Interviewer: An aspartate on a loop between helices stands out at this site on sulfur reduction protein DsrE from Paenibacillus. The binder is an antibody Fv, numbered sequentially along each chain.

The target sequence is: MKKIAIIVHASEAELGRALHSLLYAKELHEAGHEVKVFFDGAGTVWVKKFEDPASDFNPLYKAVKNLGLIAGVCEYCAHAFGVKDEVRASGLTTIGERDGHLSVAQFIADDYQIMTL

The starting design is: VH: EVQLQQSGADLVKPGASVKLSCTASGFTITDALMHWVKQRPEQGLEWIGRIYAGKDDTKYDPKFQGKATITTDTSSNTAYLQLSSLTSEDTAVYYCASRLVDQEFGMHYWGQGTSVTVSS VL: DIQMTQSPASLSASVGETVTITCRASGNVFGMLAWYQQKQGKSPQLLVYSFGTLADGVPSRFSGSGSGTQYSLKINSLQPEDFGSYYCQHSVEDIKTFGGGTKLEIK

Predicted structure:
Amino acid sequence: MKKIAIIVHASEAELGRALHSLLYAKELHEAGHEVKVFFDGAGTVWVKKFEDPASDFNPLYKAVKNLGLIAGVCEYCAHAFGVKDEVRASGLTTIGERDGHLSVAQFIADDYQIMTL
Amino acid sequence: EVQLQQSGADLVKPGASVKLSCTASGFTITDALMHWVKQRPEQGLEWIGRIYAGKDDTKYDPKFQGKATITTDTSSNTAYLQLSSLTSEDTAVYYCASRLVDQEFGMHYWGQGTSVTVSS
Amino acid sequence: DIQMTQSPASLSASVGETVTITCRASGNVFGMLAWYQQKQGKSPQLLVYSFGTLADGVPSRFSGSGSGTQYSLKINSLQPEDFGSYYCQHSVEDIKTFGGGTKLEIK
Repeated sequence: MKKIAIIVHASEAELGRALHSLLYAKELHEAGHEVKVFFDGAGTVWVKKFEDPASDFNPLYKAVKNLGLIAGVCEYCAHAFGVKDEVRASGLTTIGERDGHLSVAQFIADDYQIMTL
Repeated sequence: EVQLQQSGADLVKPGASVKLSCTASGFTITDALMHWVKQRPEQGLEWIGRIYAGKDDTKYDPKFQGKATITTDTSSNTAYLQLSSLTSEDTAVYYCASRLVDQEFGMHYWGQGTSVTVSS
Repeated sequence: DIQMTQSPASLSASVGETVTITCRASGNVFGMLAWYQQKQGKSPQLLVYSFGTLADGVPSRFSGSGSGTQYSLKINSLQPEDFGSYYCQHSVEDIKTFGGGTKLEIK
């Protein structure tokens, strides 16, 4: 149907935005759309937070991850926000094709609709 | 079958300490969050804190910092709540409760409770 | 810290009636709210969690609903075994605050 890129920028203080990135990803996937979730900027902290088994949101995060919807994490930003080790331990792909950053121009070139949360 | 078996009732003197136990069966406590909850007579529920034994990661309500210490012994599959410097305000029933790490939030399993009476 | 305000504090109802208990949070809890039942002299038991999901073995006459800061527990066709105390709890912060409780008495 449609191709959706969800780019997570939510800061550590913005749980509602981070949580809705997972909820929207799951909903759009169930509706038959191609969905890719990327953690970028401050949003990279949510890889650390959601990967924690003690998080009450870990089961929802694992559901989205196990569907293969989490397509990447900005390499430079994970380092800059101090979550590089947690991202590496997560097994998620790091993306650094533009000087260690996520390249948004590629999504446009591939006809993705972009949501930032 | 999941069960949380708590230690028996305690009658203790003011100023003493007490250590309550909660032994799990049907799951390994390193795969769970183990919570402690206080209920004074005829009162509501108060969350004390929890431990994730898989990482030895403990969180407390600030009201209980310095009063409560939550620990585990993974070899006996047991969580503990230690209460120090007891006063009459510590007279309550104390529950342990758990959530397995693969369950959604909520305290899915509860122990039977342990009554602590602080005599004056 | 998010505070939970539960109402009513007590409620009397007859068998067969439908009752509603409400819980208001001082901040958004994003549907991450649980409900517990505690019968006299017993441990609390989980009834409803995450987005209105019923815990295992809970009868379908129980339902949770709400969003944002306002949440409700509804009991359709009240049964004698339903009397006791009911507590809500949020889970969006490290501190897991309970509501003050609602005592449900059967007439």

How do they meet?

Designer: The structures and effects discussed here are a model's predictions, plausible but unverified. That aspartate, target D56, forms salt bridges with heavy R99 and light K96, takes a hydrogen bond from light S91, and lies against heavy F105. The heavy chain also covers target P53 and A54, while the light chain meets hydrophobic residues on the helices.

Interviewer: Call the best design so far the template. Is binding gained or reduced with heavy Q103V?

Designer: Reduced, in the prediction. The glutamine, in CDR-H3, only grazes target P59, and the valine design has no reliable placement on the target. So faint a contact doesn't explain the loss.

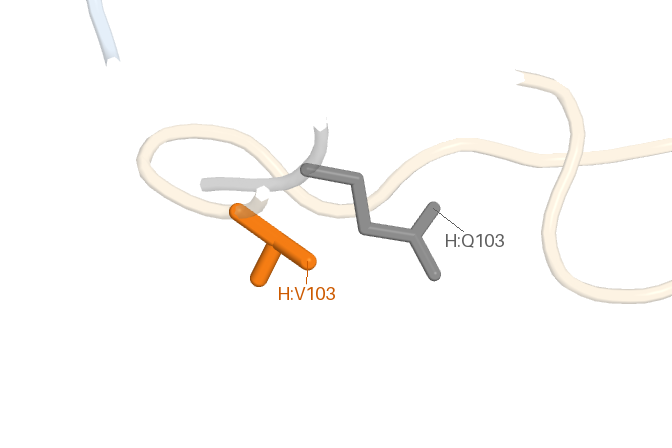
Heavy Q103V, with the old side chain gray and the new one orange; target residues, otherwise blue, are too distant to appear. The close-ups each come from a single predicted structure, whose polar contacts are dashed; some don't hold up in repeat predictions, and the text doesn't count them.

Interviewer: Is the effect of light M32F on affinity positive, negative, or null?

Designer: Positive, as computed, so this becomes the template. The methionine in CDR-L1 rests against target F57. Phenylalanine keeps that contact and also reaches target L19. Its broad, rigid ring probably bridges these hydrophobic side chains better than a flexible chain does.

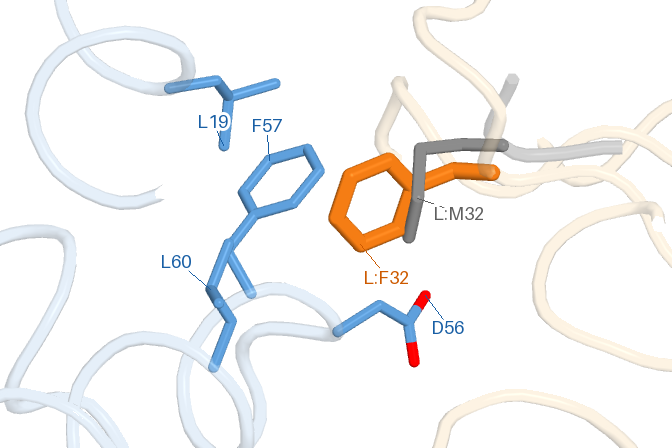
Light M32F beside target L19, D56, F57 and L60.

Interviewer: Where does heavy F105L stand relative to the template in binding?

Designer: Behind it, by prediction. Both side chains touch target D56 from CDR-H3, but with leucine the hydrogen bond from light S91 to that aspartate disappears. The ring may shape the pocket around it in a way the smaller leucine cannot.

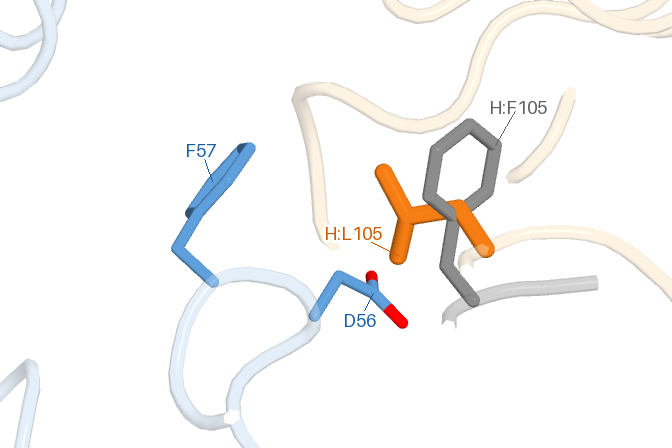
Heavy F105L beside target D56 and F57.

Interviewer: Does heavy V101T weaken binding?

Designer: No, predicted binding looks unaffected, and the template keeps valine. Either residue sits against target P53 from CDR-H3. Threonine has nearly the shape of valine, and this contact seems to tolerate a hydroxyl in place of a methyl.

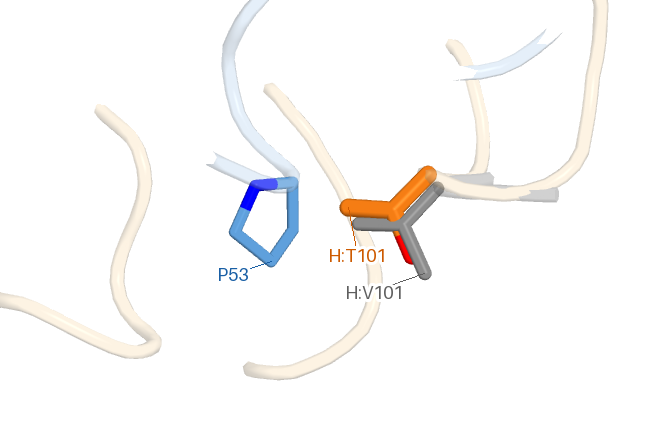
Heavy V101T beside target P53.

Interviewer: Is binding gained or reduced with heavy L33F?

Designer: Sharply reduced, the model suggests. The leucine in CDR-H1 fits against target A54, whereas the phenylalanine design finds no dependable binding arrangement. A larger ring may crowd the target loop, though without a trustworthy structure that remains a guess.

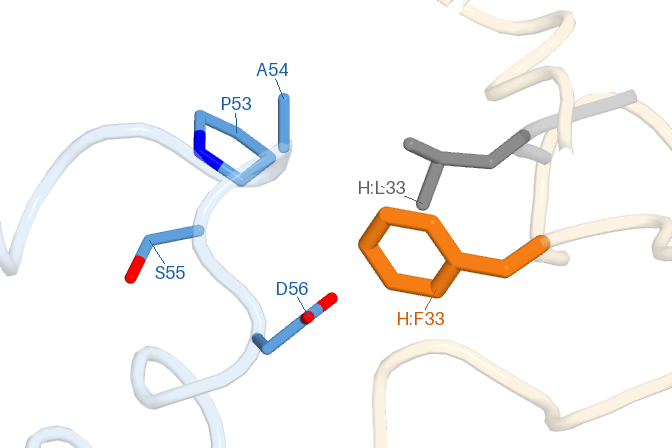
Heavy L33F with target P53, A54, S55 and D56.

Interviewer: Is the effect of light F32S positive, negative, or null?

Designer: Negative for predicted affinity. Serine still touches target F57 but loses target L19, presumably because it is too short. Heavy R99 gains a hydrogen bond to the backbone of target A54, which apparently doesn't compensate.

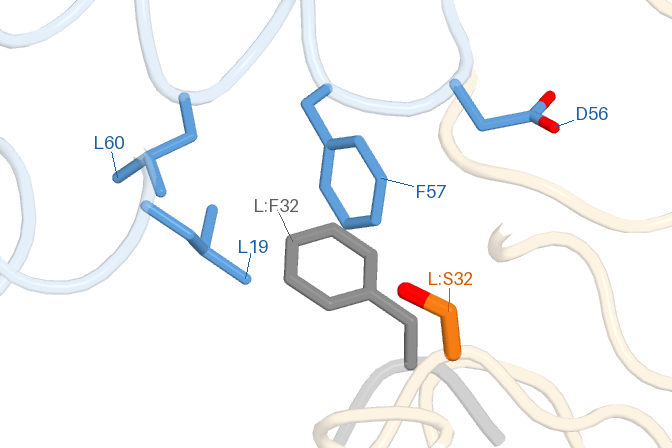
Light F32S with target L19, D56, F57 and L60.

Interviewer: Where does a design with both heavy Y52P and heavy D57Y stand?

Designer: Far behind the template in modelled binding. In the template's CDR-H2, heavy Y52 covers target P53 and A54, while heavy D57 sits near the like charge of target D52. Removing that repulsion might seem helpful, but the new design cannot be placed with confidence. Proline removes the aromatic ring and may distort the loop, although this pairing cannot assign blame to either change.

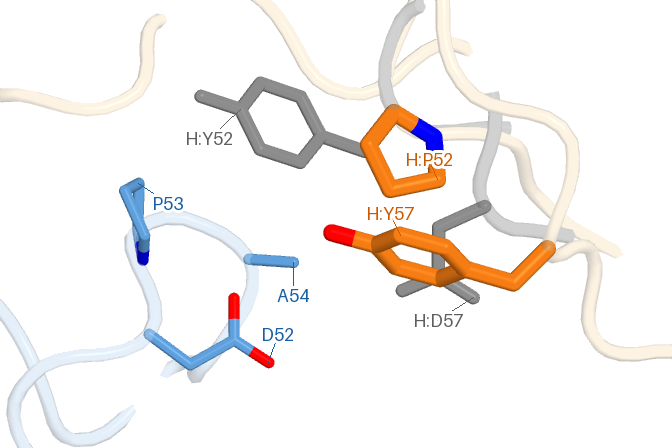
Heavy Y52P and D57Y, laid onto the earlier design's pose, with target D52, P53 and A54.

Interviewer: Does heavy V101I weaken binding?

Designer: No, computed binding is about the same, and the template stays. Isoleucine meets target P53 just as valine does. Its extra carbon finds no new partner, so added bulk seems to offer little here.

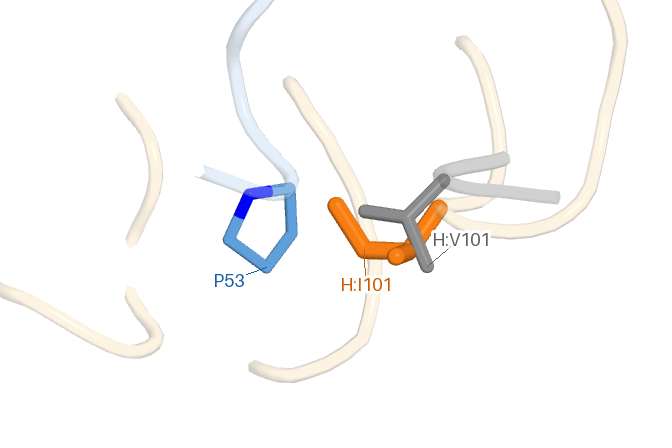
Heavy V101I beside target P53.

Interviewer: Is binding gained or reduced with light F32L?

Designer: Reduced, according to the model. Leucine keeps target F57 and gives up target L19. Methionine and serine miss that contact too, which suggests that hydrophobicity alone is insufficient and the ring's reach matters.

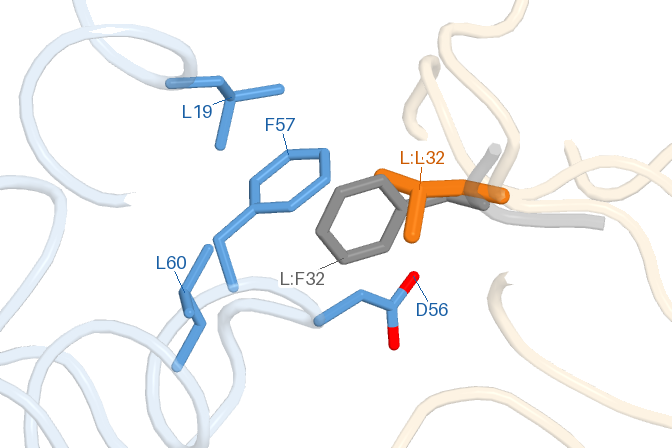
Light F32L with target L19, D56, F57 and L60.

Interviewer: Is the effect of heavy Y52G on affinity positive, negative, or null?

Designer: Strongly negative, as predicted. Glycine leaves no side chain to cover target P53 and A54, and no convincing complex emerges. This change comes alone, so it points to the tyrosine itself, probably for its packing and perhaps for keeping the loop less flexible.

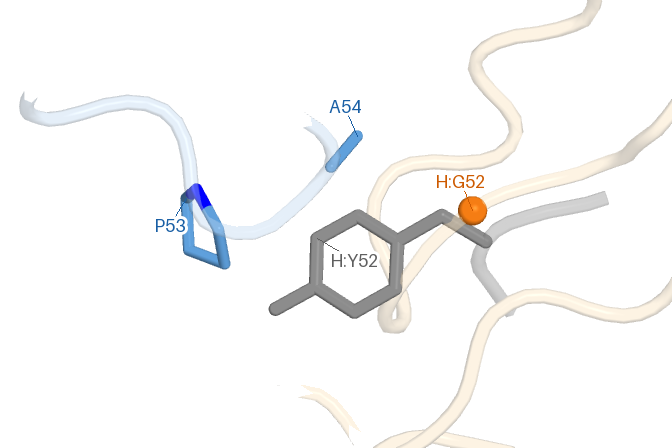
Heavy Y52G beside target P53 and A54.

Interviewer: Where does heavy V101T together with light S91A stand against the template?

Designer: Ahead in predicted binding, and both changes enter the template. Threonine preserves the contact with target P53. In CDR-L3, alanine gives up serine's hydrogen bond to target D56 but still nestles against it. Since heavy V101T alone is neutral, light S91A is the likelier cause, though the changes could cooperate. Perhaps an aspartate already held by salt bridges has little use for the hydroxyl. That also cautions against blaming the heavy F105L result on this hydrogen bond alone.

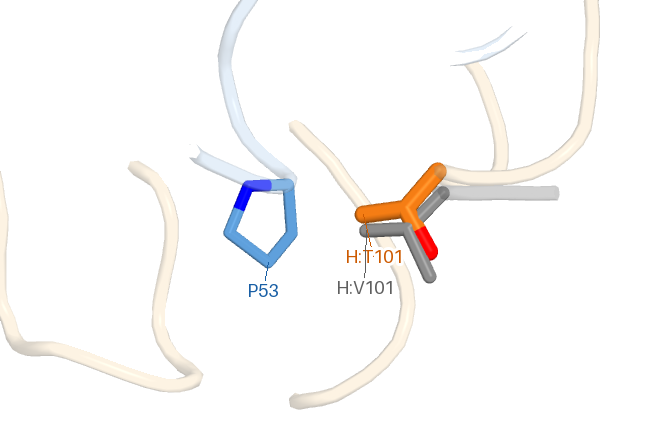
Heavy V101T with target P53.

Interviewer: Does combining heavy Y52S with heavy F105I weaken binding?

Designer: Yes, the expected loss is large. Serine merely brushes target A54, where tyrosine covers both it and target P53. Isoleucine still contacts target D56, and heavy D57 is no longer close to the like charge of target D52, yet neither fact rescues the design. Both changes remove rings whose separate replacement also fares poorly, so both may contribute.

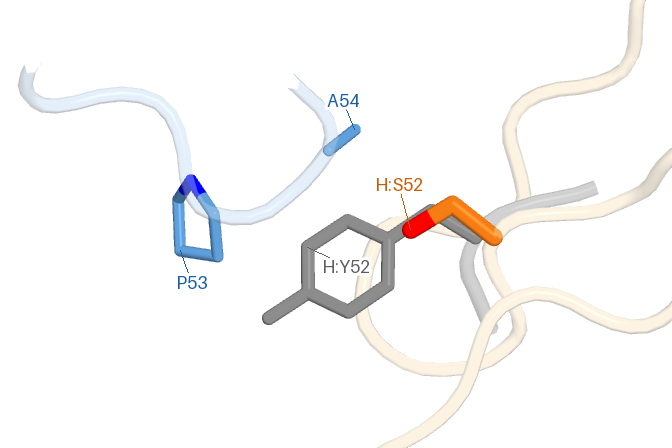
Heavy Y52S beside target P53 and A54.

Interviewer: Is binding gained or reduced with heavy E104Y?

Designer: Gained, in the model, and the template takes this change. The glutamate in CDR-H3 hardly reaches target P59, whereas tyrosine lies against target P59 and L60. An aromatic ring plausibly suits that nonpolar patch of helix better than a carboxylate, which is costly to take out of water.

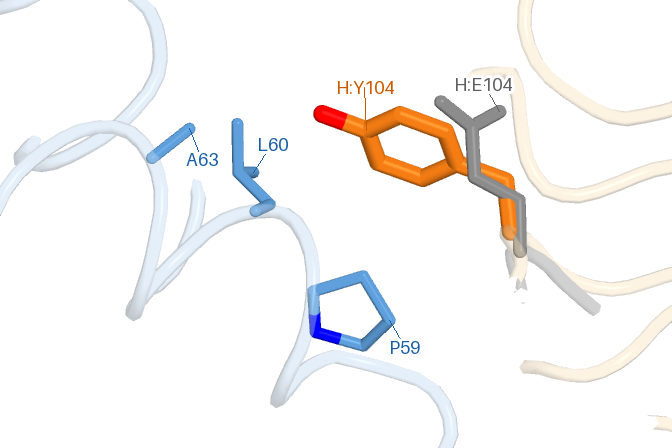
Heavy E104Y with target P59, L60 and A63.

Interviewer: Is the effect of heavy D102F positive, negative, or null?

Designer: Null for computed affinity, so aspartate stays. From this CDR-H3 position, old and new side chains alike only skim target P59. A ring seems to help only where it has a surface to settle on.

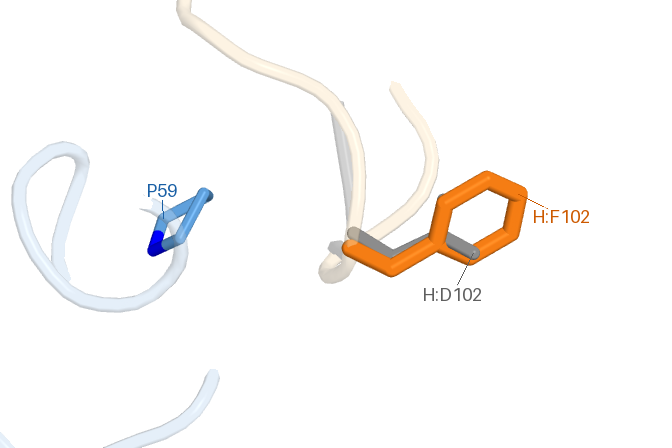
Heavy D102F beside target P59.

Interviewer: Which design is best overall?

Designer: The one carrying light M32F, light S91A, heavy V101T and heavy E104Y. Its predicted binding is far better than the starting design's, with moderate confidence in the modelled interface.

Its sequence is: VH: EVQLQQSGADLVKPGASVKLSCTASGFTITDALMHWVKQRPEQGLEWIGRIYAGKDDTKYDPKFQGKATITTDTSSNTAYLQLSSLTSEDTAVYYCASRLTDQYFGMHYWGQGTSVTVSS VL: DIQMTQSPASLSASVGETVTITCRASGNVFGFLAWYQQKQGKSPQLLVYSFGTLADGVPSRFSGSGSGTQYSLKINSLQPEDFGSYYCQHAVEDIKTFGGGTKLEIK

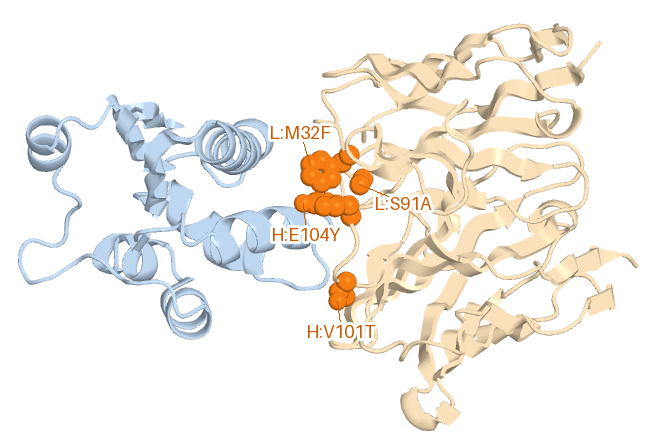
The whole final complex, with the target pale blue, the binder pale orange, and side chains that differ from the start as orange spheres.

Interviewer: What does this target want from a binder?

Designer: The predictions favor aromatic packing around a charged centre. Target D56 pairs with heavy R99 and light K96, although no design tests replacing them. Beside it, phenylalanine is preferred at heavy 105, and a small alanine appears to suit light 91.

On the helices, the favored residues are light F32, spanning target L19 and F57, and heavy Y104, covering target P59 and L60. Light F30 meets target G16, L19 and H20, and light F51 meets target L23, though neither is varied. On the loop, heavy Y52 covers target P53 and A54, with heavy L33 also against the alanine. Heavy K55 forms a salt bridge with target D52, while the benefit of removing the nearby charge of heavy D57 remains unsettled.

Heavy 101 accepts valine, threonine or isoleucine, and a ring at heavy 102 adds nothing evident. The predictions argue against giving up the rings at heavy 52, heavy 105 or light 32, enlarging heavy L33 to phenylalanine, or putting valine at heavy 103.